# Tuning a minibinder against a plant N-terminal glutamine amidohydrolase

The target, protein N-terminal glutamine amidohydrolase from a flowering plant: MASKTSTVESSDLDVSQFRHTPFYCEENVYFLCKKLCTNRLADAGGADLFVVFISNEKKQTPLWHQKASKRADGLVLWDYHVICIQRKIEGEFPFLVWDLDSTLPLPLPLGSYVSQAIRPSFQISPEYQRLFRIIHAPILFRHFASDRRHMKDSNGNWMAKPPDYEAIVAEDGTMHNLYEYIEIKTDDVYSNKTIDVKDAVFSRKLGAVANDLEEFFTQIL

The starting 65-residue minibinder: LLLDLFLSGMPEELRDEVMRLMDKAAELAKENGGEITEETKEYLRRAFDIFMEWFKKNGDGRYRH

Structure prediction before any mutation:
């Protein structure tokens, strides 16, 4: 009889078990995905994991319920943000969100995360609307290379302490390609293009771009 | 109640203008049986823009990864 030993709804989950360097969200999520694989909370190869870069053309990206906020509603305006979405074959909710910078439960059903942290029902000007670059985690593991240079001020001082470990280098030796991932434009949204969305997400270095996470993940079920 | 939390820290003049726009939106929605028309959406966008412009200039809301 198969056991459901890998559920992520346990109240024992704690953010401290995941490596978290404040303000280095893409690196935190990279290693979150690795940790989920090794802990068997996800598929060992990351087949059920997707990394999502959240940004827009102006790099002014509002999200609520963020730990970095001083406000009761948790509002921050990020230049970009990164989260993990996990597909669940079993259970009530087909997708769970892992946002290490959120004050919401970890993980959280996708619908709850969208309504509470993204709030698409708010009538906001188009320049603040969130765009999403979605990449299958195994593809990200192969091609992503971190870049910490933007975290230095004009005097060369760190604006936030960097992670203790060395910068992430892509499998082919590429360094410093973060900016390719966080440059996300309205014209890139999959519905504005003739592309095979599943091929893009599961095979292409830069994945697929969406303007609605719930609609997008309905398509790749 | 929730509006007080949203507008916390804003100068009174900006808070009053946001409140005025939100009240206009609420009136329009009520007149239209709860339906959110394009006119209603425009008031809501204007209110959010005033808030966001203040939020950006007052420092604590903007974060870099």
């Amino acid at each position: 009889m198969a056991s459901k030993t890998s559920t992520v709804e346990s109240s024992d989950l704690d953010v401290s078990q995941f490596r978290h360097t404040p303000f280095y969200c893409e690196e935190n999520v990279y290693f979150l995905c690795k940790k989920l694989c090794t802990n068997r909370l996800a598929d060992a190869g990351g087949a059920d994991l997707f990394v999502v870069f959240i940004s827009n053309e102006k790099k002014q990206t509002p999200l609520w319920h963020q730990k970095a906020s001083k406000r009761a509603d948790g509002l921050v305006l990020w230049d970009y943000h990164v989260i993990c979405i996990q597909r669940k074959i079993e259970g009530e909710f087909p997708f769970l969100v892992w946002d290490l910078d959120s004050t919401l439960p970890l993980p959280l059903p996708l619908g709850s995360y969208v309504s509470q942290a993204i709030r698409p029902s708010f009538q906001i000007s188009p320049e603040y609307q969130r765009l999403f670059r979605i990449i299958h985690a195994p593809i990200l593991f192969r091609h992503f290379a971190s870049d910490r240079r933007h975290m230095k001020d004009s005097n060369g001082n760190w604006m936030a302490k960097p992670p203790d470990y060395e910068a992430i280098v892509a499998e082919d030796g590429t360094m410093h390609n973060l900016y390719e991932y966080i440059e996300i434009k309205t014209d890139d949204v999959y519905s504005n293009k003739t592309i095979d969305v599943k091929d893009a997400v599961f095979s292409r270095k830069l994945g697929a771009v969406a303007n609605d996470l719930e609609e997008f993940f309905t398509q790749i079920l | 109640l929730l509006l007080d939390l949203f507008l916390s820290g804003m100068p009174e003049e900006l808070r009053d203008e946001v409140m005025r726009l939100m009240d206009k939106a609420a009136e329009l929605a009520k007149e239209n049986g709860g339906e959110i028309t394009e006119e209603t959406k425009e008031y809501l966008r204007r209110a959010f823009d005033i808030f966001m412009e203040w939020f950006k200039k007052n420092g604590d809301g903007r974060y870099r990864h």

The binder's second helix lies against target residues Q123 to Y128 and a patch around R71, L75 and L77. Its tail pairs with the target backbone at L77 and D79, ending near F23 and Y80.

All structures and binding effects here come from computed models, not measurements. Each step mutates the parent sequence, meaning the best binder so far, and is compared with it.

## The loops and tail

What happens with F6Y and R62K? Binder F6 hydrogen-bonds through its backbone to target R71, while binder R62 rests against target L77.

Prediction: The pair is neutral and is not kept. Y6 retains the bond, which needs no particular side chain, and K62 only grazes L77.

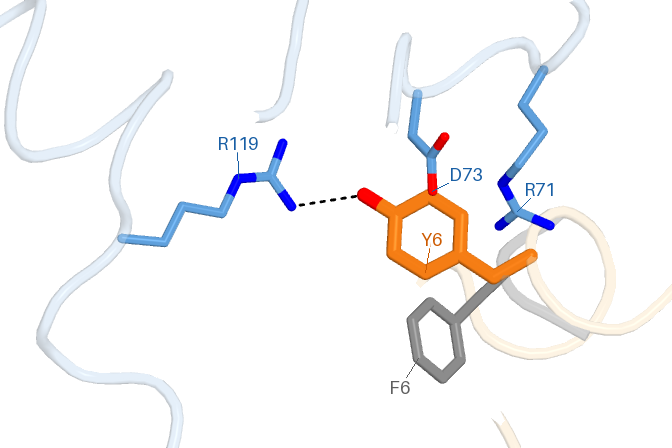
F6Y near target R71, D73 and R119, with the old side chain gray, the new one orange and target residues blue. Here and below, any dashes link polar atoms that lie close in one sampled model; the text counts only contacts that most of the models share.

What about R62V with H65R? Binder R62 touches target L77, and the terminal H65 sits among target F23, C25, W78, Y80 and H81.

Prediction: Beneficial, so both mutations enter the parent sequence. V62 still meets L77, while R65 forms a salt bridge with target D79 and reaches M151. The charge pairing may explain the gain, though neither mutation is tested alone.

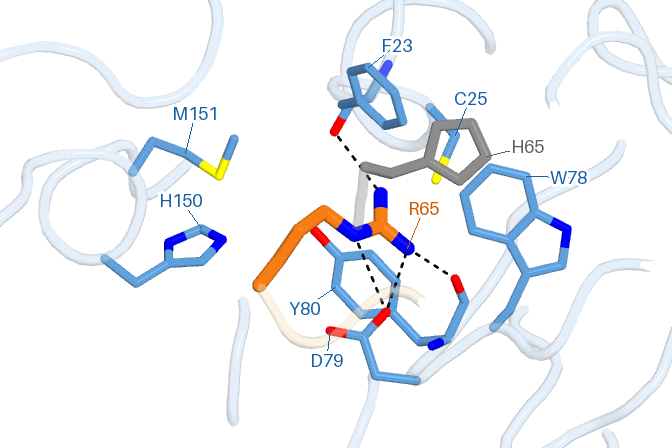
H65R, with the old binder overlaid on the new pose, among target F23, C25, W78, D79, Y80 and M151.

How does L44I fare alongside R65H? Binder L44 leans on target Q123, and R65 pairs with target D79.

Prediction: This step is strongly deleterious and is discarded. I44 keeps its contact, but H65 lacks the salt bridge. That loss is a plausible cause, although isoleucine may also suit the helix less well.

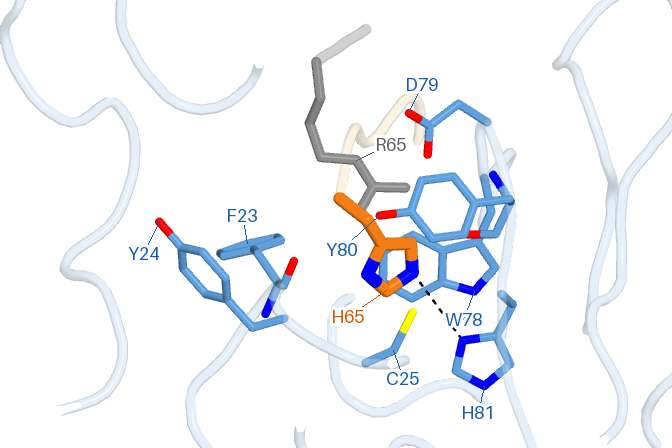
R65H, with the old binder overlaid on the new pose, among target F23, C25, W78, D79, Y80 and H81.

## The second helix

What follows from R45H and F51S? Binder R45 lies along target Q123 to S125, and F51 covers target R71 and L75.

Prediction: The mutations are tolerated but not adopted. H45 hydrogen-bonds to the target's I124 backbone and reaches P126, while S51 loses steady contact. Gains and losses may cancel.

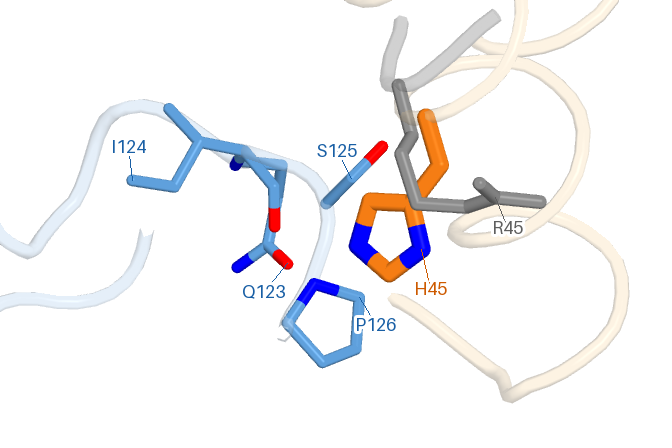
R45H beside target Q123, I124, S125 and P126.

What do K41T and M52Q do? Binder K41 touches target Q123, and M52 nestles against target L77 and Y128.

Prediction: Together they are severely damaging, and the parent sequence stands. The variant cannot be placed reliably, so its contacts are unknown. A polar amide may suit that hydrophobic patch poorly, but K41T could also be responsible.

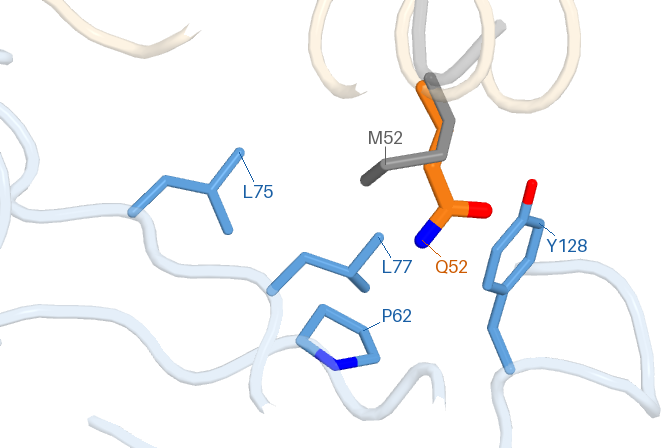
M52Q, with the variant overlaid on the earlier pose, near target P62, L75, L77 and Y128.

## The two ends of the binder

What does L3Q bring? Binder L3 has no consistent contact with the target.

Prediction: The mutation is advantageous and carries forward. Q3 lies against target F122 and Q123 and hydrogen-bonds to the Q123 backbone. Its amide probably anchors this loop in a way leucine cannot.

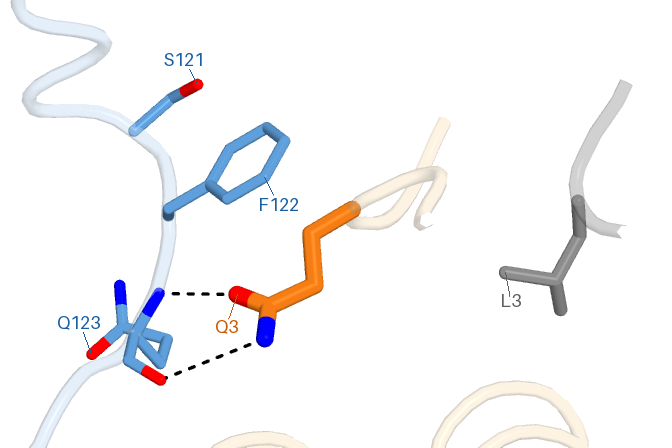
L3Q, with the old binder overlaid on the new pose, beside target S121, F122 and Q123.

How about G59D with Y63F? Binder G59 has no steady partner, while Y63 sits among target F23, A68, V76 and W78, hydrogen-bonding to the A68 backbone.

Prediction: Neutral, leaving the parent sequence unchanged. D59 just brushes target R71. F63 loses the A68 bond but keeps its packing and backbone pairing, suggesting the hydroxyl is dispensable.

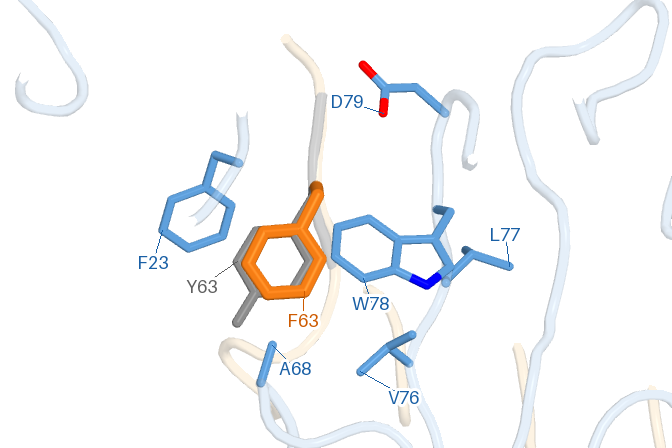
Y63F among target F23, A68, V76, L77, W78 and D79.

What comes of S8E and M22Q? Neither binder S8, in a loop, nor M22, in the first helix, steadily touches the target.

Prediction: The pair is beneficial, and both are kept. Neither new residue engages the target, so direct contacts do not explain the gain. Elsewhere, binder E53 and R64 gain hydrogen bonds to target Y128 and the K58 backbone, respectively, perhaps through a small shift in pose.

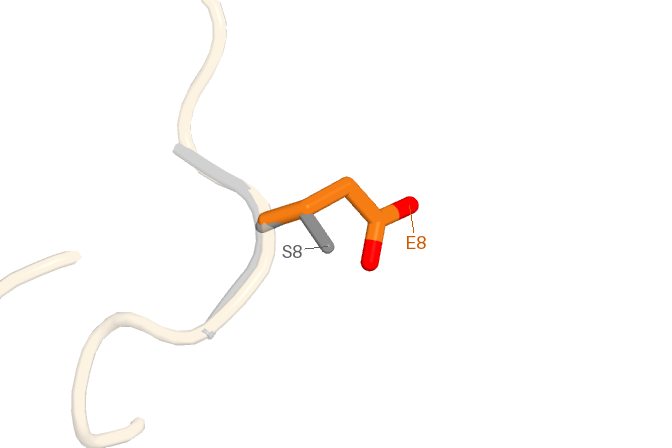
S8E, with no target residue near enough to draw.

And F6D with R64I? Binder F6 contacts target R71, A72 and D73, while R64 hydrogen-bonds to the target backbone at K58 and K59.

Prediction: The effect is neutral, so neither stays. D6 preserves the backbone bond to R71 but puts a negative charge near D73. I64 trades its hydrogen bonds for contact with target D79, which may compensate.

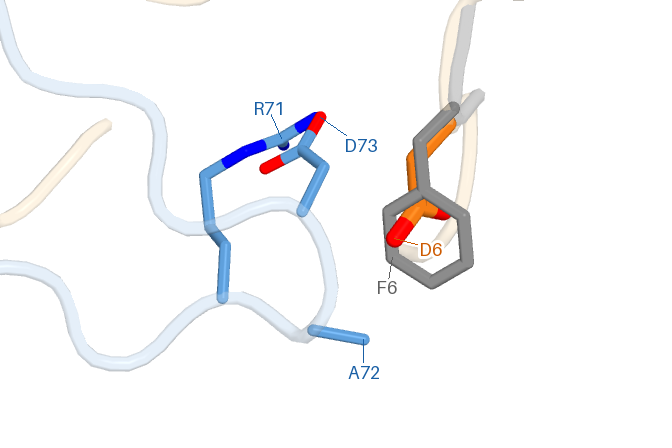
F6D beside target R71, A72 and D73.

Where do Q3M and E53W lead? Binder Q3 touches target F122 and bonds to the Q123 backbone. Binder E53 bonds to target Y128, close to the like-charged E127.

Prediction: They are tolerated, without replacing the parent sequence. M3 keeps only the F122 contact, and W53 finds no steady partner. Relief of charge repulsion might offset the lost hydrogen bonds.

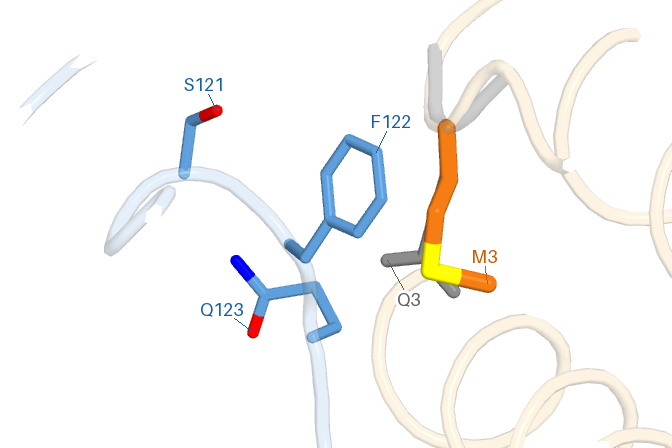
Q3M beside target S121, F122 and Q123.

What is the effect of Y63V? Binder Y63 fits against target F23, A68, V76 and W78, and its backbone pairs with L77 and D79.

Prediction: The swap is neutral, and tyrosine stays. V63 still touches F23 and W78 and keeps the backbone pairing, which may matter more than the ring.

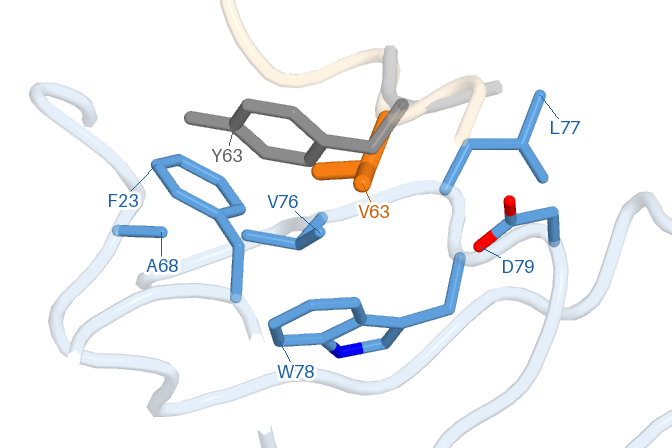
Y63V among target F23, A68, V76, L77, W78 and D79.

## The helix face and its flanking loops

How does F48I play out? Binder F48 presses against target W64, I124 and Y128.

Prediction: It is deleterious and is dropped. I48 contacts target F122, Q123 and I124, leaving W64 and Y128, and binder M52 loses target L77. The smaller, branched side chain probably cannot span this aromatic patch.

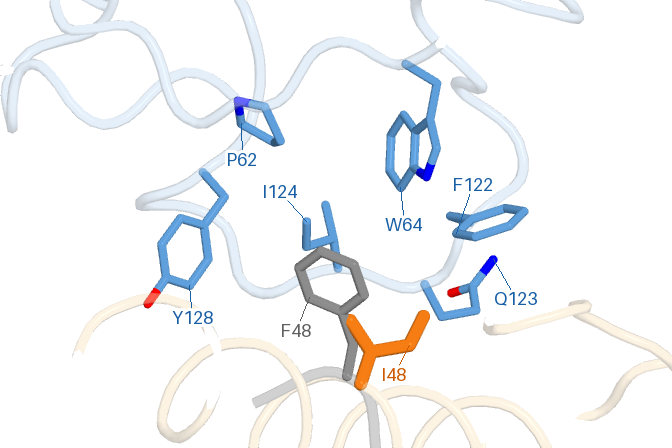
F48I among target P62, W64, F122, Q123, I124 and Y128.

What about D49Y, next door? Binder D49 hydrogen-bonds to target S125.

Prediction: Tyrosine is tolerated but not retained. It lies against target S125 and E127, apparently making up for the hydrogen bond with packing.

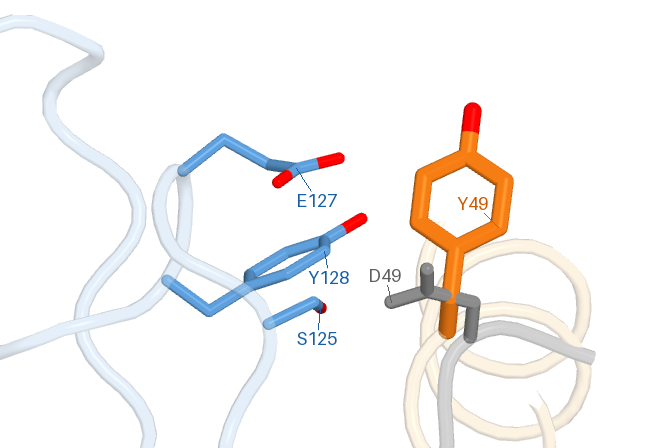
D49Y beside target S125, E127 and Y128.

What if F6P accompanies R64I? Binder F6 meets target R71 to D73, and R64 bonds to the target backbone at K58 and K59.

Prediction: This combination is neutral and is set aside. P6 touches D73, and I64 meets target D79. The bond to R71 survives, presumably because it uses the backbone carbonyl that proline retains.

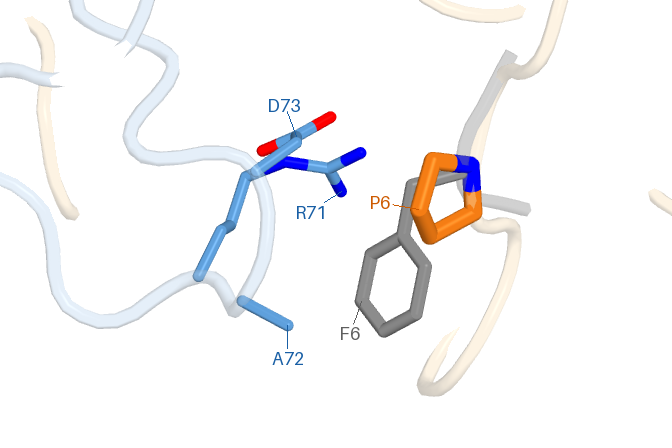
F6P beside target R71, A72 and D73.

How do K41S and K56R fare? Binder K41 rests on target Q123, while K56 touches target L77 and hydrogen-bonds to Q60 and Y128.

Prediction: Neutral, so the parent sequence holds. S41 adds a hydrogen bond to Q123, while R56 lies against L77 and Y128 without lysine's bonds. These changes may balance.

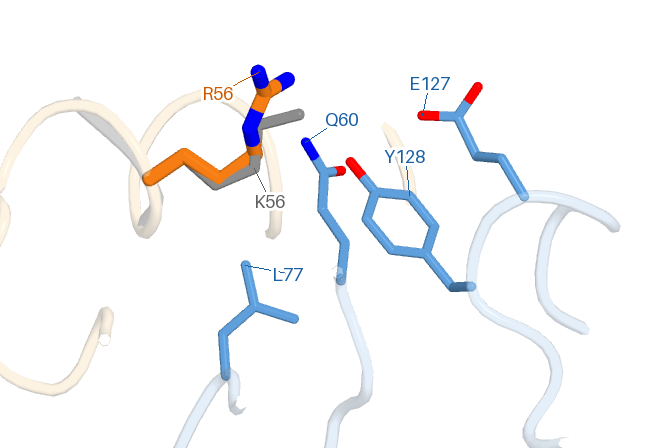
K56R near target Q60, L77, E127 and Y128.

## The whole interface

The best design carries L3Q, S8E, M22Q, R62V and H65R, a set predicted to be highly advantageous over the start, with a confidently modelled interface.

Its sequence: LLQDLFLEGMPEELRDEVMRLQDKAAELAKENGGEITEETKEYLRRAFDIFMEWFKKNGDGVYRR

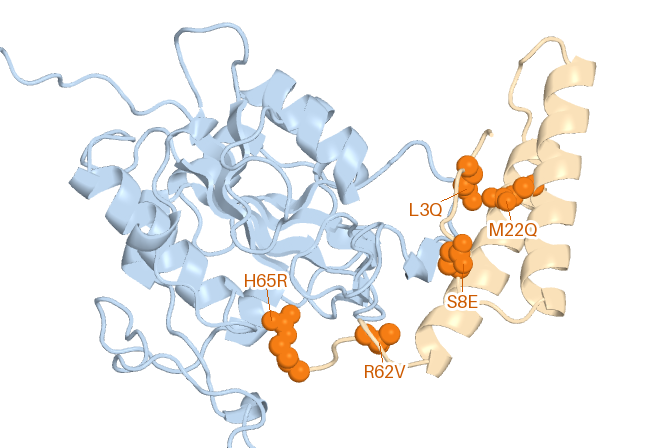
The final complex, with the target pale blue, the binder pale orange and side chains that differ from the start as orange spheres.

What does this target want? The predictions favor a hydrophobic helix face, with aromatic binder F48 against target W64, I124 and Y128, and probably nonpolar M52 against target L77 and Y128. They favor a tail that pairs with the target backbone through binder positions 61 and 63, carrying V62 together with an R65 that reaches target D79. Glutamine at binder position 3 helps beside target F122 and Q123, and E8 with Q22 helps for unclear reasons.

Binder positions 6, 49, 63 and 64 accept varied side chains in these models. The changes to avoid are isoleucine at 48, K41T combined with M52Q, and L44I combined with histidine at 65.